Engineer: The target is a methionine–tRNA ligase from Bacillota, and the site is a surface formed mostly by strands and loops.

Target sequence: MNEDIKIEPISEEFVDFETFSKSDFRVVKIKDCVAVPKSTKLLQFTLDDGTENERTILSGIHAYYEPEDLIGKNVIAILNLPPRKMMGIDSCGMLLSAVYNVGEEEKLHLMIVDENIPAGAKLY

Starting minibinder: SREEREIRRLFEILMENLMREAEEEGDERLKELLRRVARLFEEDPREALRIAEELFEKYEDEMYRPWR

How do they meet?

Analyst: The binder's first helix lies against target residues R84 to M87, its third helix reaches target S39 to L42, and its tail rests near target G60 and L108. All structures and binding effects here are computed, so experiments might show something different.

Engineer: What does the binder swap R20→M do?

Analyst: R20, in the first helix, hydrogen-bonds to the backbone of target K85 but sits near the positive target R84. The swap is predicted to improve binding and joins the baseline. Methionine rests against R84, probably replacing repulsion with nonpolar contact. The tail also shifts: binder P66 loses its contacts, while W67 gains target G60, R84 and M86.

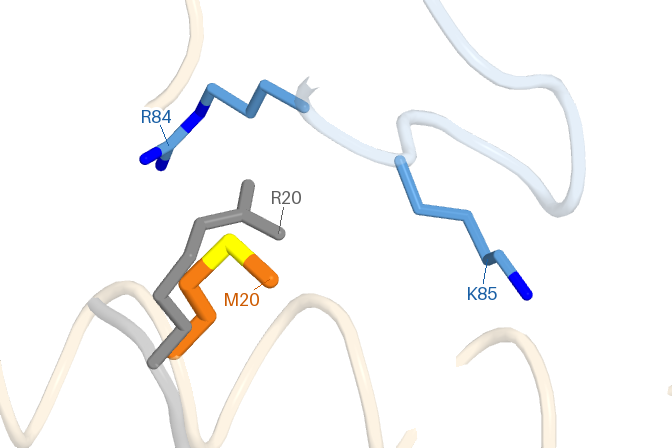
R20→M, with the old side chain in gray, the new one in orange, and target R84 and K85 in blue. Only one of the repeated predictions is pictured each time, with dashes for its possible hydrogen bonds; the discussion ignores those that don't recur across predictions.

Engineer: And D61→N, in the third helix?

Analyst: D61 lies against target K41 and forms a salt bridge with it. This candidate is computed to be unfavorable. No reliable bound arrangement emerges, but since asparagine is similar in size, the missing charge is the likely cause.

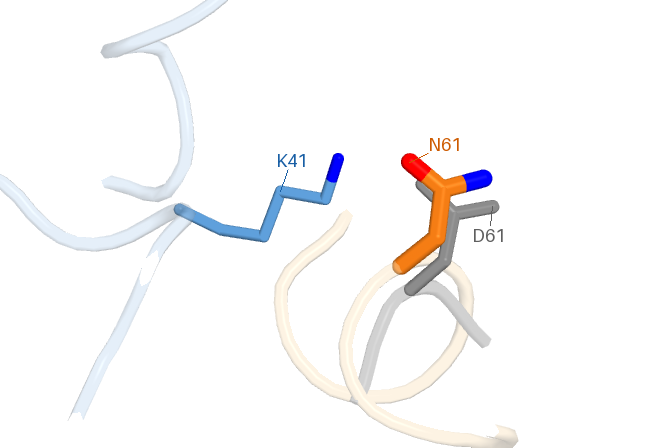
D61→N beside target K41.

Engineer: What about Y64→Q on the same helix?

Analyst: Binder Y64 nestles against target L42 and M86. Glutamine is predicted to impair binding severely. The binder's placement becomes uncertain; a flexible polar side chain presumably cannot replace an aromatic ring against these hydrophobic residues.

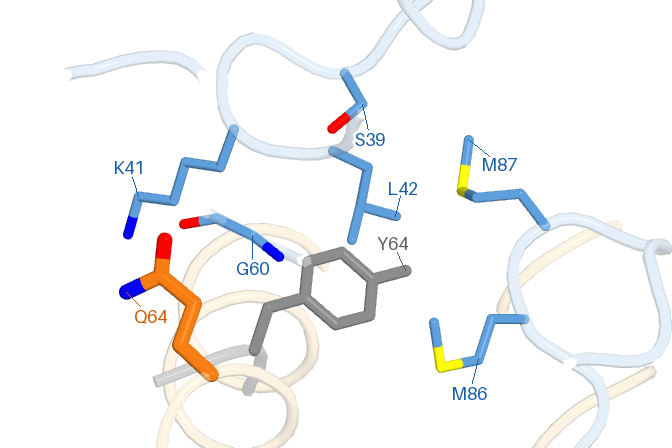
Binder Y64→Q among target residues including L42, M86 and M87.

Engineer: How does W67→I fare in the tail?

Analyst: W67 touches target R84, M86 and M94, and its backbone hydrogen-bonds to that of target G60. The swap is computed to be strongly unfavorable, with no dependable pose. Isoleucine is hydrophobic too, so the breadth of tryptophan's ring may be what matters.

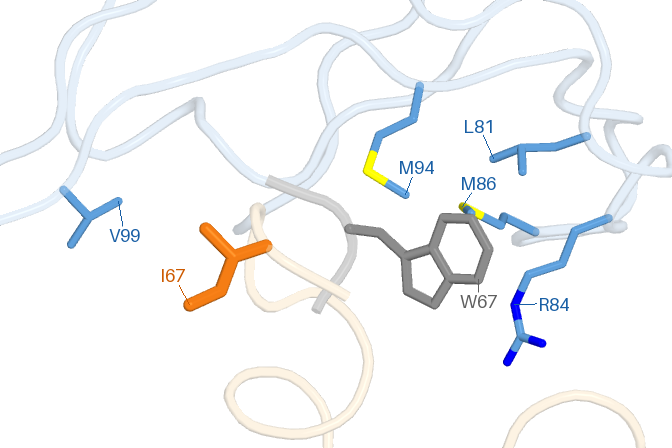
W67→I overlaid on the earlier pose, near target R84, M86 and M94.

Engineer: And its neighbor, with R68→D?

Analyst: R68 lies along target G60, I61 and L108, hydrogen-bonds to the target's own Y64, and forms a salt bridge with target E106. Aspartate is predicted to impair binding greatly. Its contacts are unclear, but it is much shorter and could repel E106.

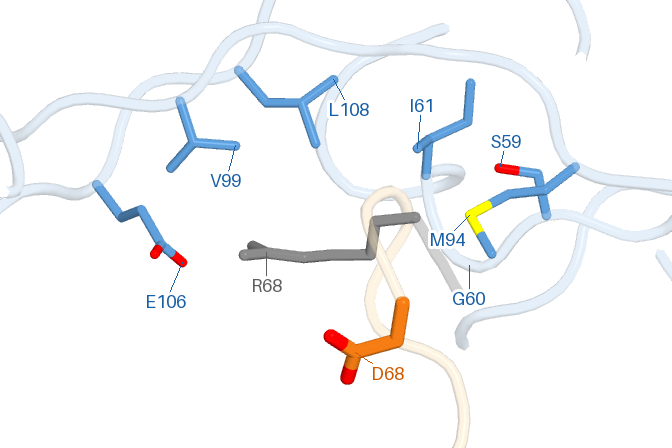
R68→D overlaid on the earlier pose, near target G60, I61, E106 and L108.

Engineer: What if the swap is R68→V?

Analyst: This replaces the same arginine, with its mix of packing and polar bonds. The candidate is computed to be unfavorable and cannot be placed with confidence. Valine brings no negative charge, perhaps explaining the milder penalty, but its side chain supplies neither polar bond.

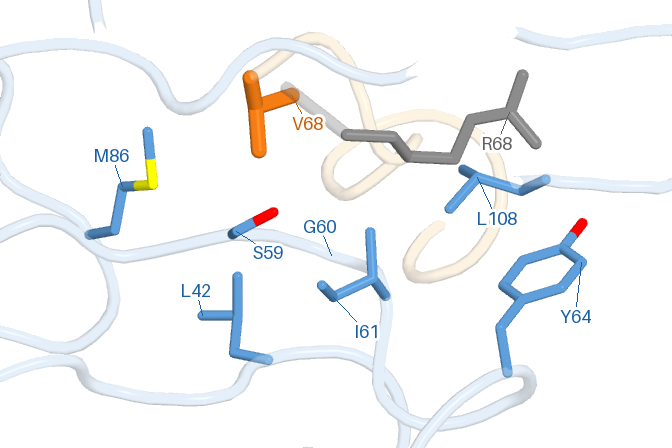
R68→V overlaid on the earlier pose, near target G60, I61, Y64 and L108.

Engineer: Back in the third helix, what comes of E60→L?

Analyst: E60 hydrogen-bonds to target S39 and T40 and to the backbone of T40 and K41. Leucine is predicted to impair binding sharply. The bound geometry is unresolved, though a side chain unable to accept hydrogen bonds would plausibly release that loop.

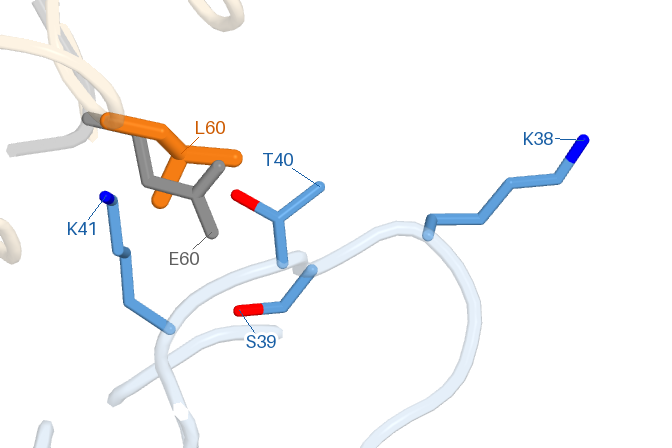
E60→L overlaid on the earlier pose, beside target K38, S39, T40 and K41.

Engineer: How about Y64→A?

Analyst: Alanine removes the binder's ring from target L42 and M86, and the result is computed to be highly unfavorable. As with glutamine, there is no trustworthy pose, again suggesting that this patch needs a large hydrophobic surface.

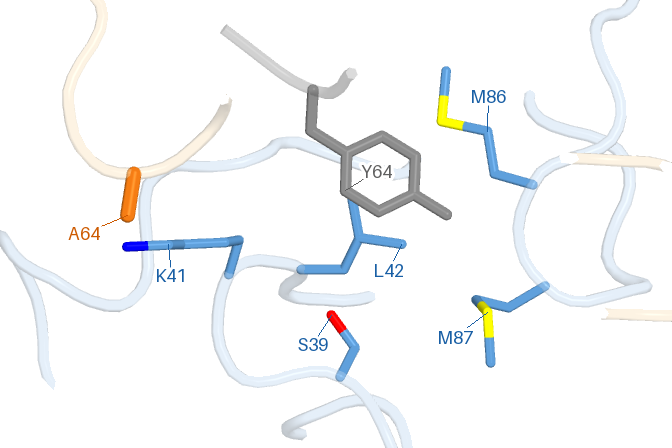
Binder Y64→A overlaid on the earlier pose, near target L42, M86 and M87.

Engineer: What does E21→Y do in the first helix?

Analyst: E21 has no lasting contact with the target. The swap is predicted to improve binding, so the baseline now carries Y21 alongside M20. Tyrosine makes no lasting contact either, which leaves the gain unexplained.

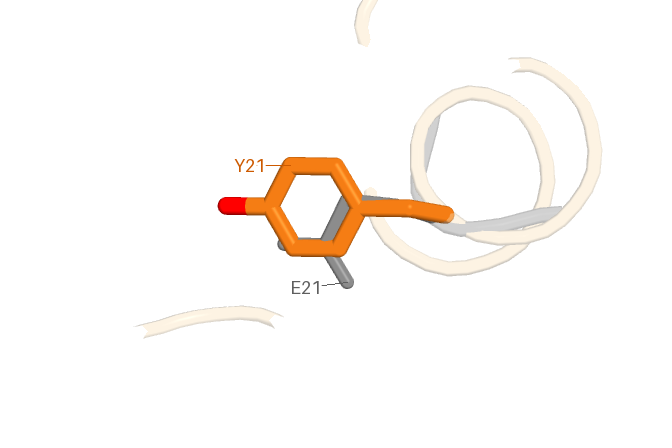
E21→Y, with no target residue close enough to draw.

Engineer: And A48→G in the third helix?

Analyst: A48 does not consistently touch the target. Predicted binding is essentially unchanged, and the baseline keeps alanine. Glycine also stays out of contact, which may be why it matters little.

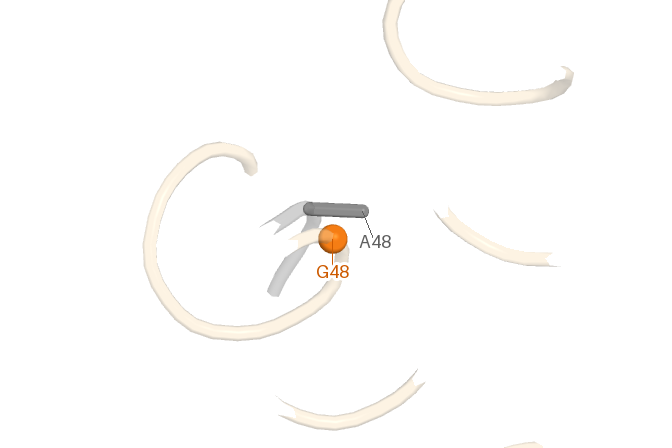
A48→G, with no target residue in drawing range.

Engineer: What happens with R65→N?

Analyst: R65, in the third helix, forms a salt bridge with target E106. Replacing it is computed to be very unfavorable. Asparagine finds no steady partner, and the tail rearranges: binder P66 meets target I61 and L108, while W67 leaves target G60, R84 and M86 for V99. The bridge may therefore help position the tail.

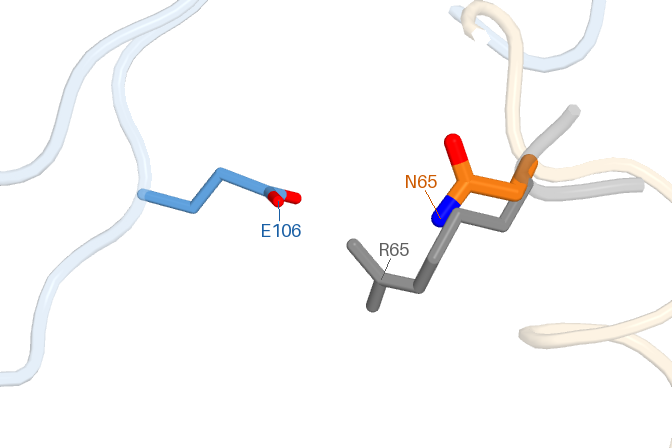
R65→N beside target E106.

Engineer: What about N17→Y in the first helix?

Analyst: N17 touches target M87 and hydrogen-bonds to its backbone. Tyrosine is predicted to impair binding substantially. No clear pose results; the ring may be too bulky for such a close approach to the backbone.

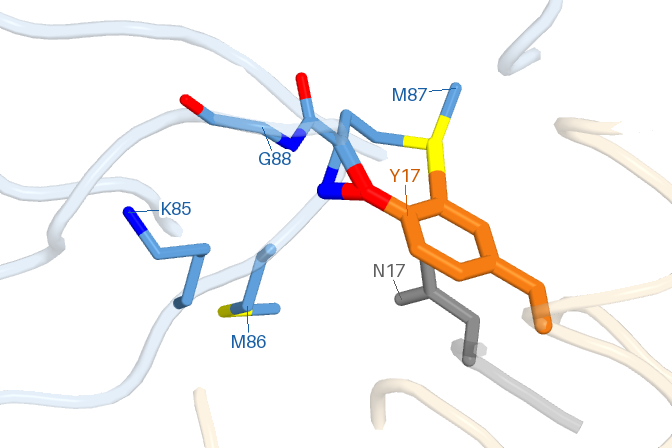
N17→Y near target K85, M86, M87 and G88.

Engineer: How does the pair W67→I/R68→Q fare?

Analyst: In this baseline, W67 engages target G60, R84 and M86, while R68 meets target G60, I61, L108 and E106. Together the swaps are computed to be strongly unfavorable, leaving the binder's position in doubt. Losing both ring and charge probably loosens the tail, though glutamine's share cannot be separated.

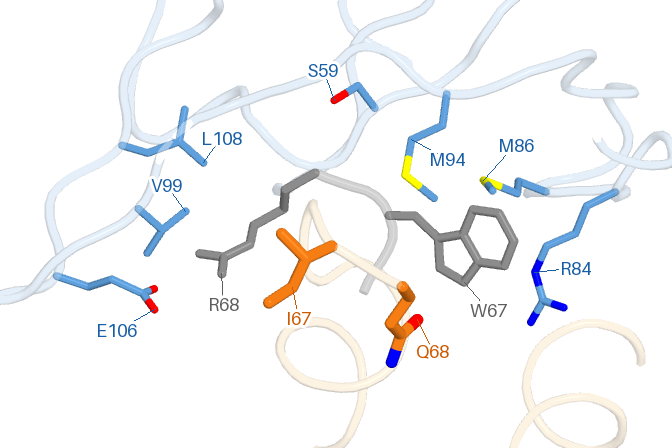
W67→I/R68→Q overlaid on the earlier pose, near target R84, M86, E106 and L108.

Engineer: And I13→L/N17→D in the first helix?

Analyst: Both original residues touch target M87, with N17 also bonding to its backbone. The pair is predicted to improve binding greatly, and both swaps enter the baseline. L13 stays against M87, while D17 keeps the backbone hydrogen bond and now lies against target M86. The fit may be snugger, and a negative charge may suit the nearby target R84 and K85, but neither swap can be credited alone.

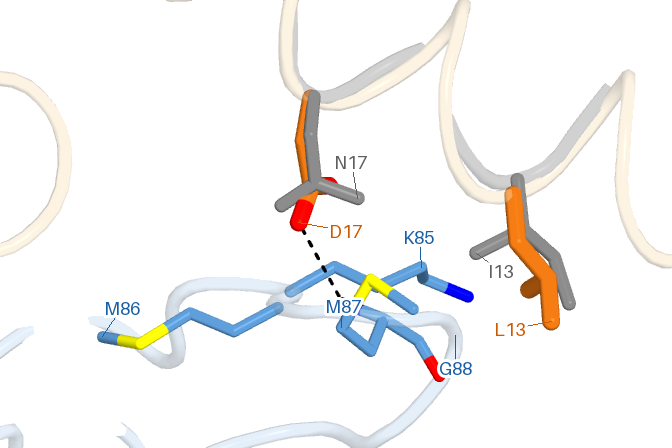
I13→L/N17→D near target K85, M86, M87 and G88.

Engineer: What does W67→E do?

Analyst: W67 still spans target R84, M86 and M94, with its backbone bond to target G60. Glutamate is computed to be unfavorable. It only grazes M94, and binder R68 loses target G60, I61 and Y64 as P66 moves onto target I61 and L108. The ring seems to hold its neighbors in place too.

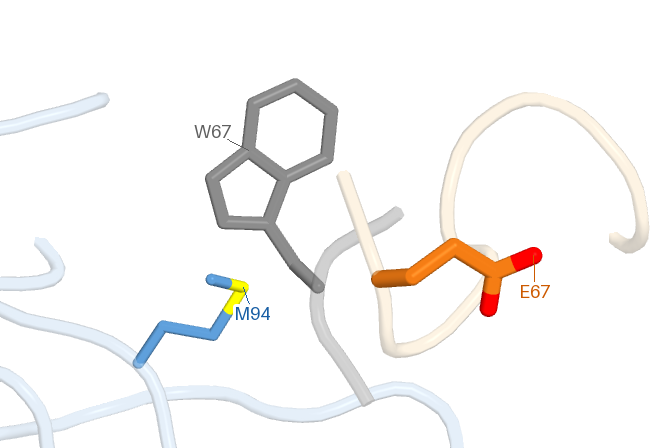
W67→E near target M94, with the old binder overlaid on the new pose.

Engineer: How about E16→L/E60→F, across two helices?

Analyst: E16 merely brushes target K85, whereas E60 holds the hydrogen bonds to target S39, T40 and K41. This candidate is predicted to impair binding severely. L16 has no steady contact, and F60 lies against target K41, L42 and G60 without those bonds. Binder D17, M20 and D61 also lose packing. The earlier E60→L result points toward position 60, although L16 could contribute.

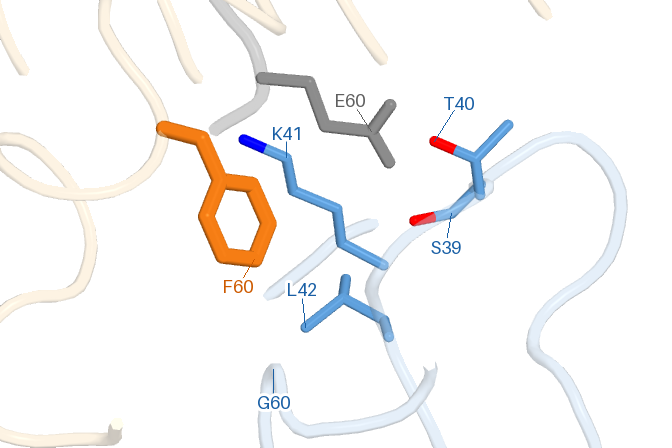
E60→F near target S39, T40, K41, L42 and G60.

Engineer: What is the effect of W67→R?

Analyst: Giving up the tryptophan against target R84, M86 and M94 is computed to be unfavorable here too. Arginine puts a positive charge near R84, and binder R68 trades target G60, I61 and Y64 for V99. Repulsion may contribute, but the missing ring better explains why isoleucine and glutamate also fall short.

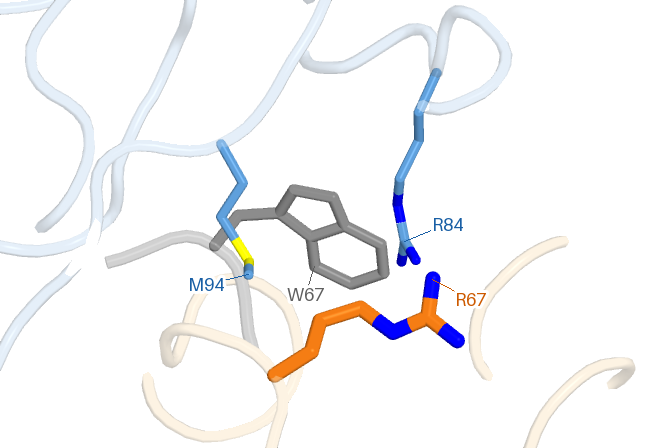
W67→R near target R84 and M94, with the old binder overlaid on the new pose.

Engineer: And E32→R in the second helix?

Analyst: E32 has no persistent partner on the target. Reversing its charge is computed to be roughly neutral, so the baseline stands. Arginine finds no partner either, consistent with a position outside the interface.

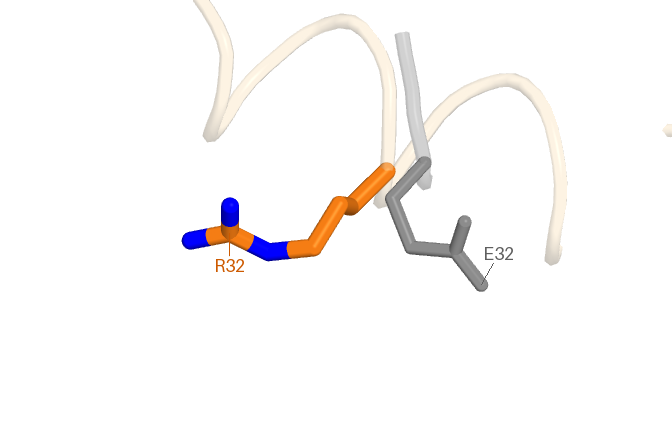
E32→R, with no target residue near enough to show.

Engineer: What about F56→Y in the third helix?

Analyst: F56 rests against target M87. Binding is predicted to stay about the same, and phenylalanine is retained. Tyrosine preserves that contact, while binder E60 adds packing against target T40. Either aromatic ring appears to serve.

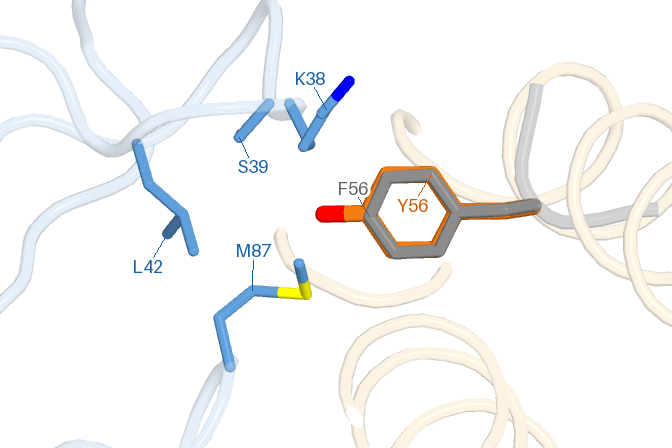
F56→Y near target K38, S39, L42 and M87.

Engineer: Which design comes out best overall?

Analyst: The one carrying I13→L/N17→D/R20→M/E21→Y. That combination is predicted to improve binding greatly over the start, and its interface is modelled with confidence.

Final sequence: SREEREIRRLFELLMEDLMMYAEEEGDERLKELLRRVARLFEEDPREALRIAEELFEKYEDEMYRPWR

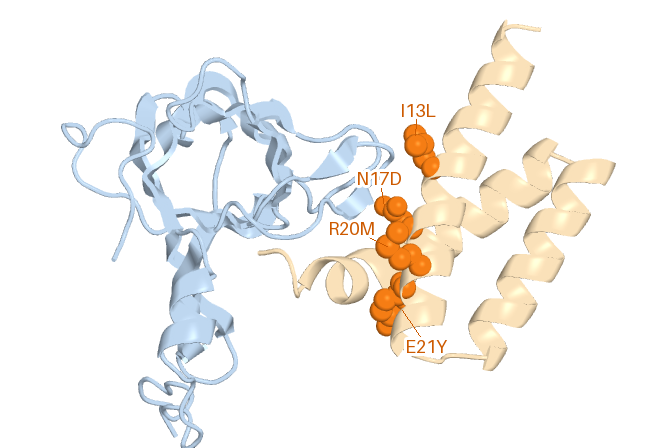
The whole final complex, with the target in pale blue, the binder in pale orange, and side chains that differ from the start as orange spheres.

Engineer: So what does this target want from a binder?

Analyst: The predictions favor hydrophobic cover for its methionines, flanked by well-placed charges. Binder L13, L14 and an aromatic ring at 56 surround target M87, while binder Y64 covers target L42 and M86. Position 17 appears to suit a small hydrogen-bonding residue, with aspartate favored in company with L13. Beside target R84, methionine is preferred to arginine at binder position 20, while E24 supplies a salt bridge. Tyrosine at 21 is also favored, for no evident contact reason.

On the polar side, the predictions favor binder E60 for hydrogen bonds to the target's S39 to K41 loop, an acid at 61 for target K41, and arginines at 65 and 68 for target E106. The tail does best with tryptophan at 67, spread across target R84, M86 and M94. They argue against removing the rings at 64 or 67, making 60 hydrophobic, putting a bulky ring at 17, or giving up the charges at 61, 65 and 68.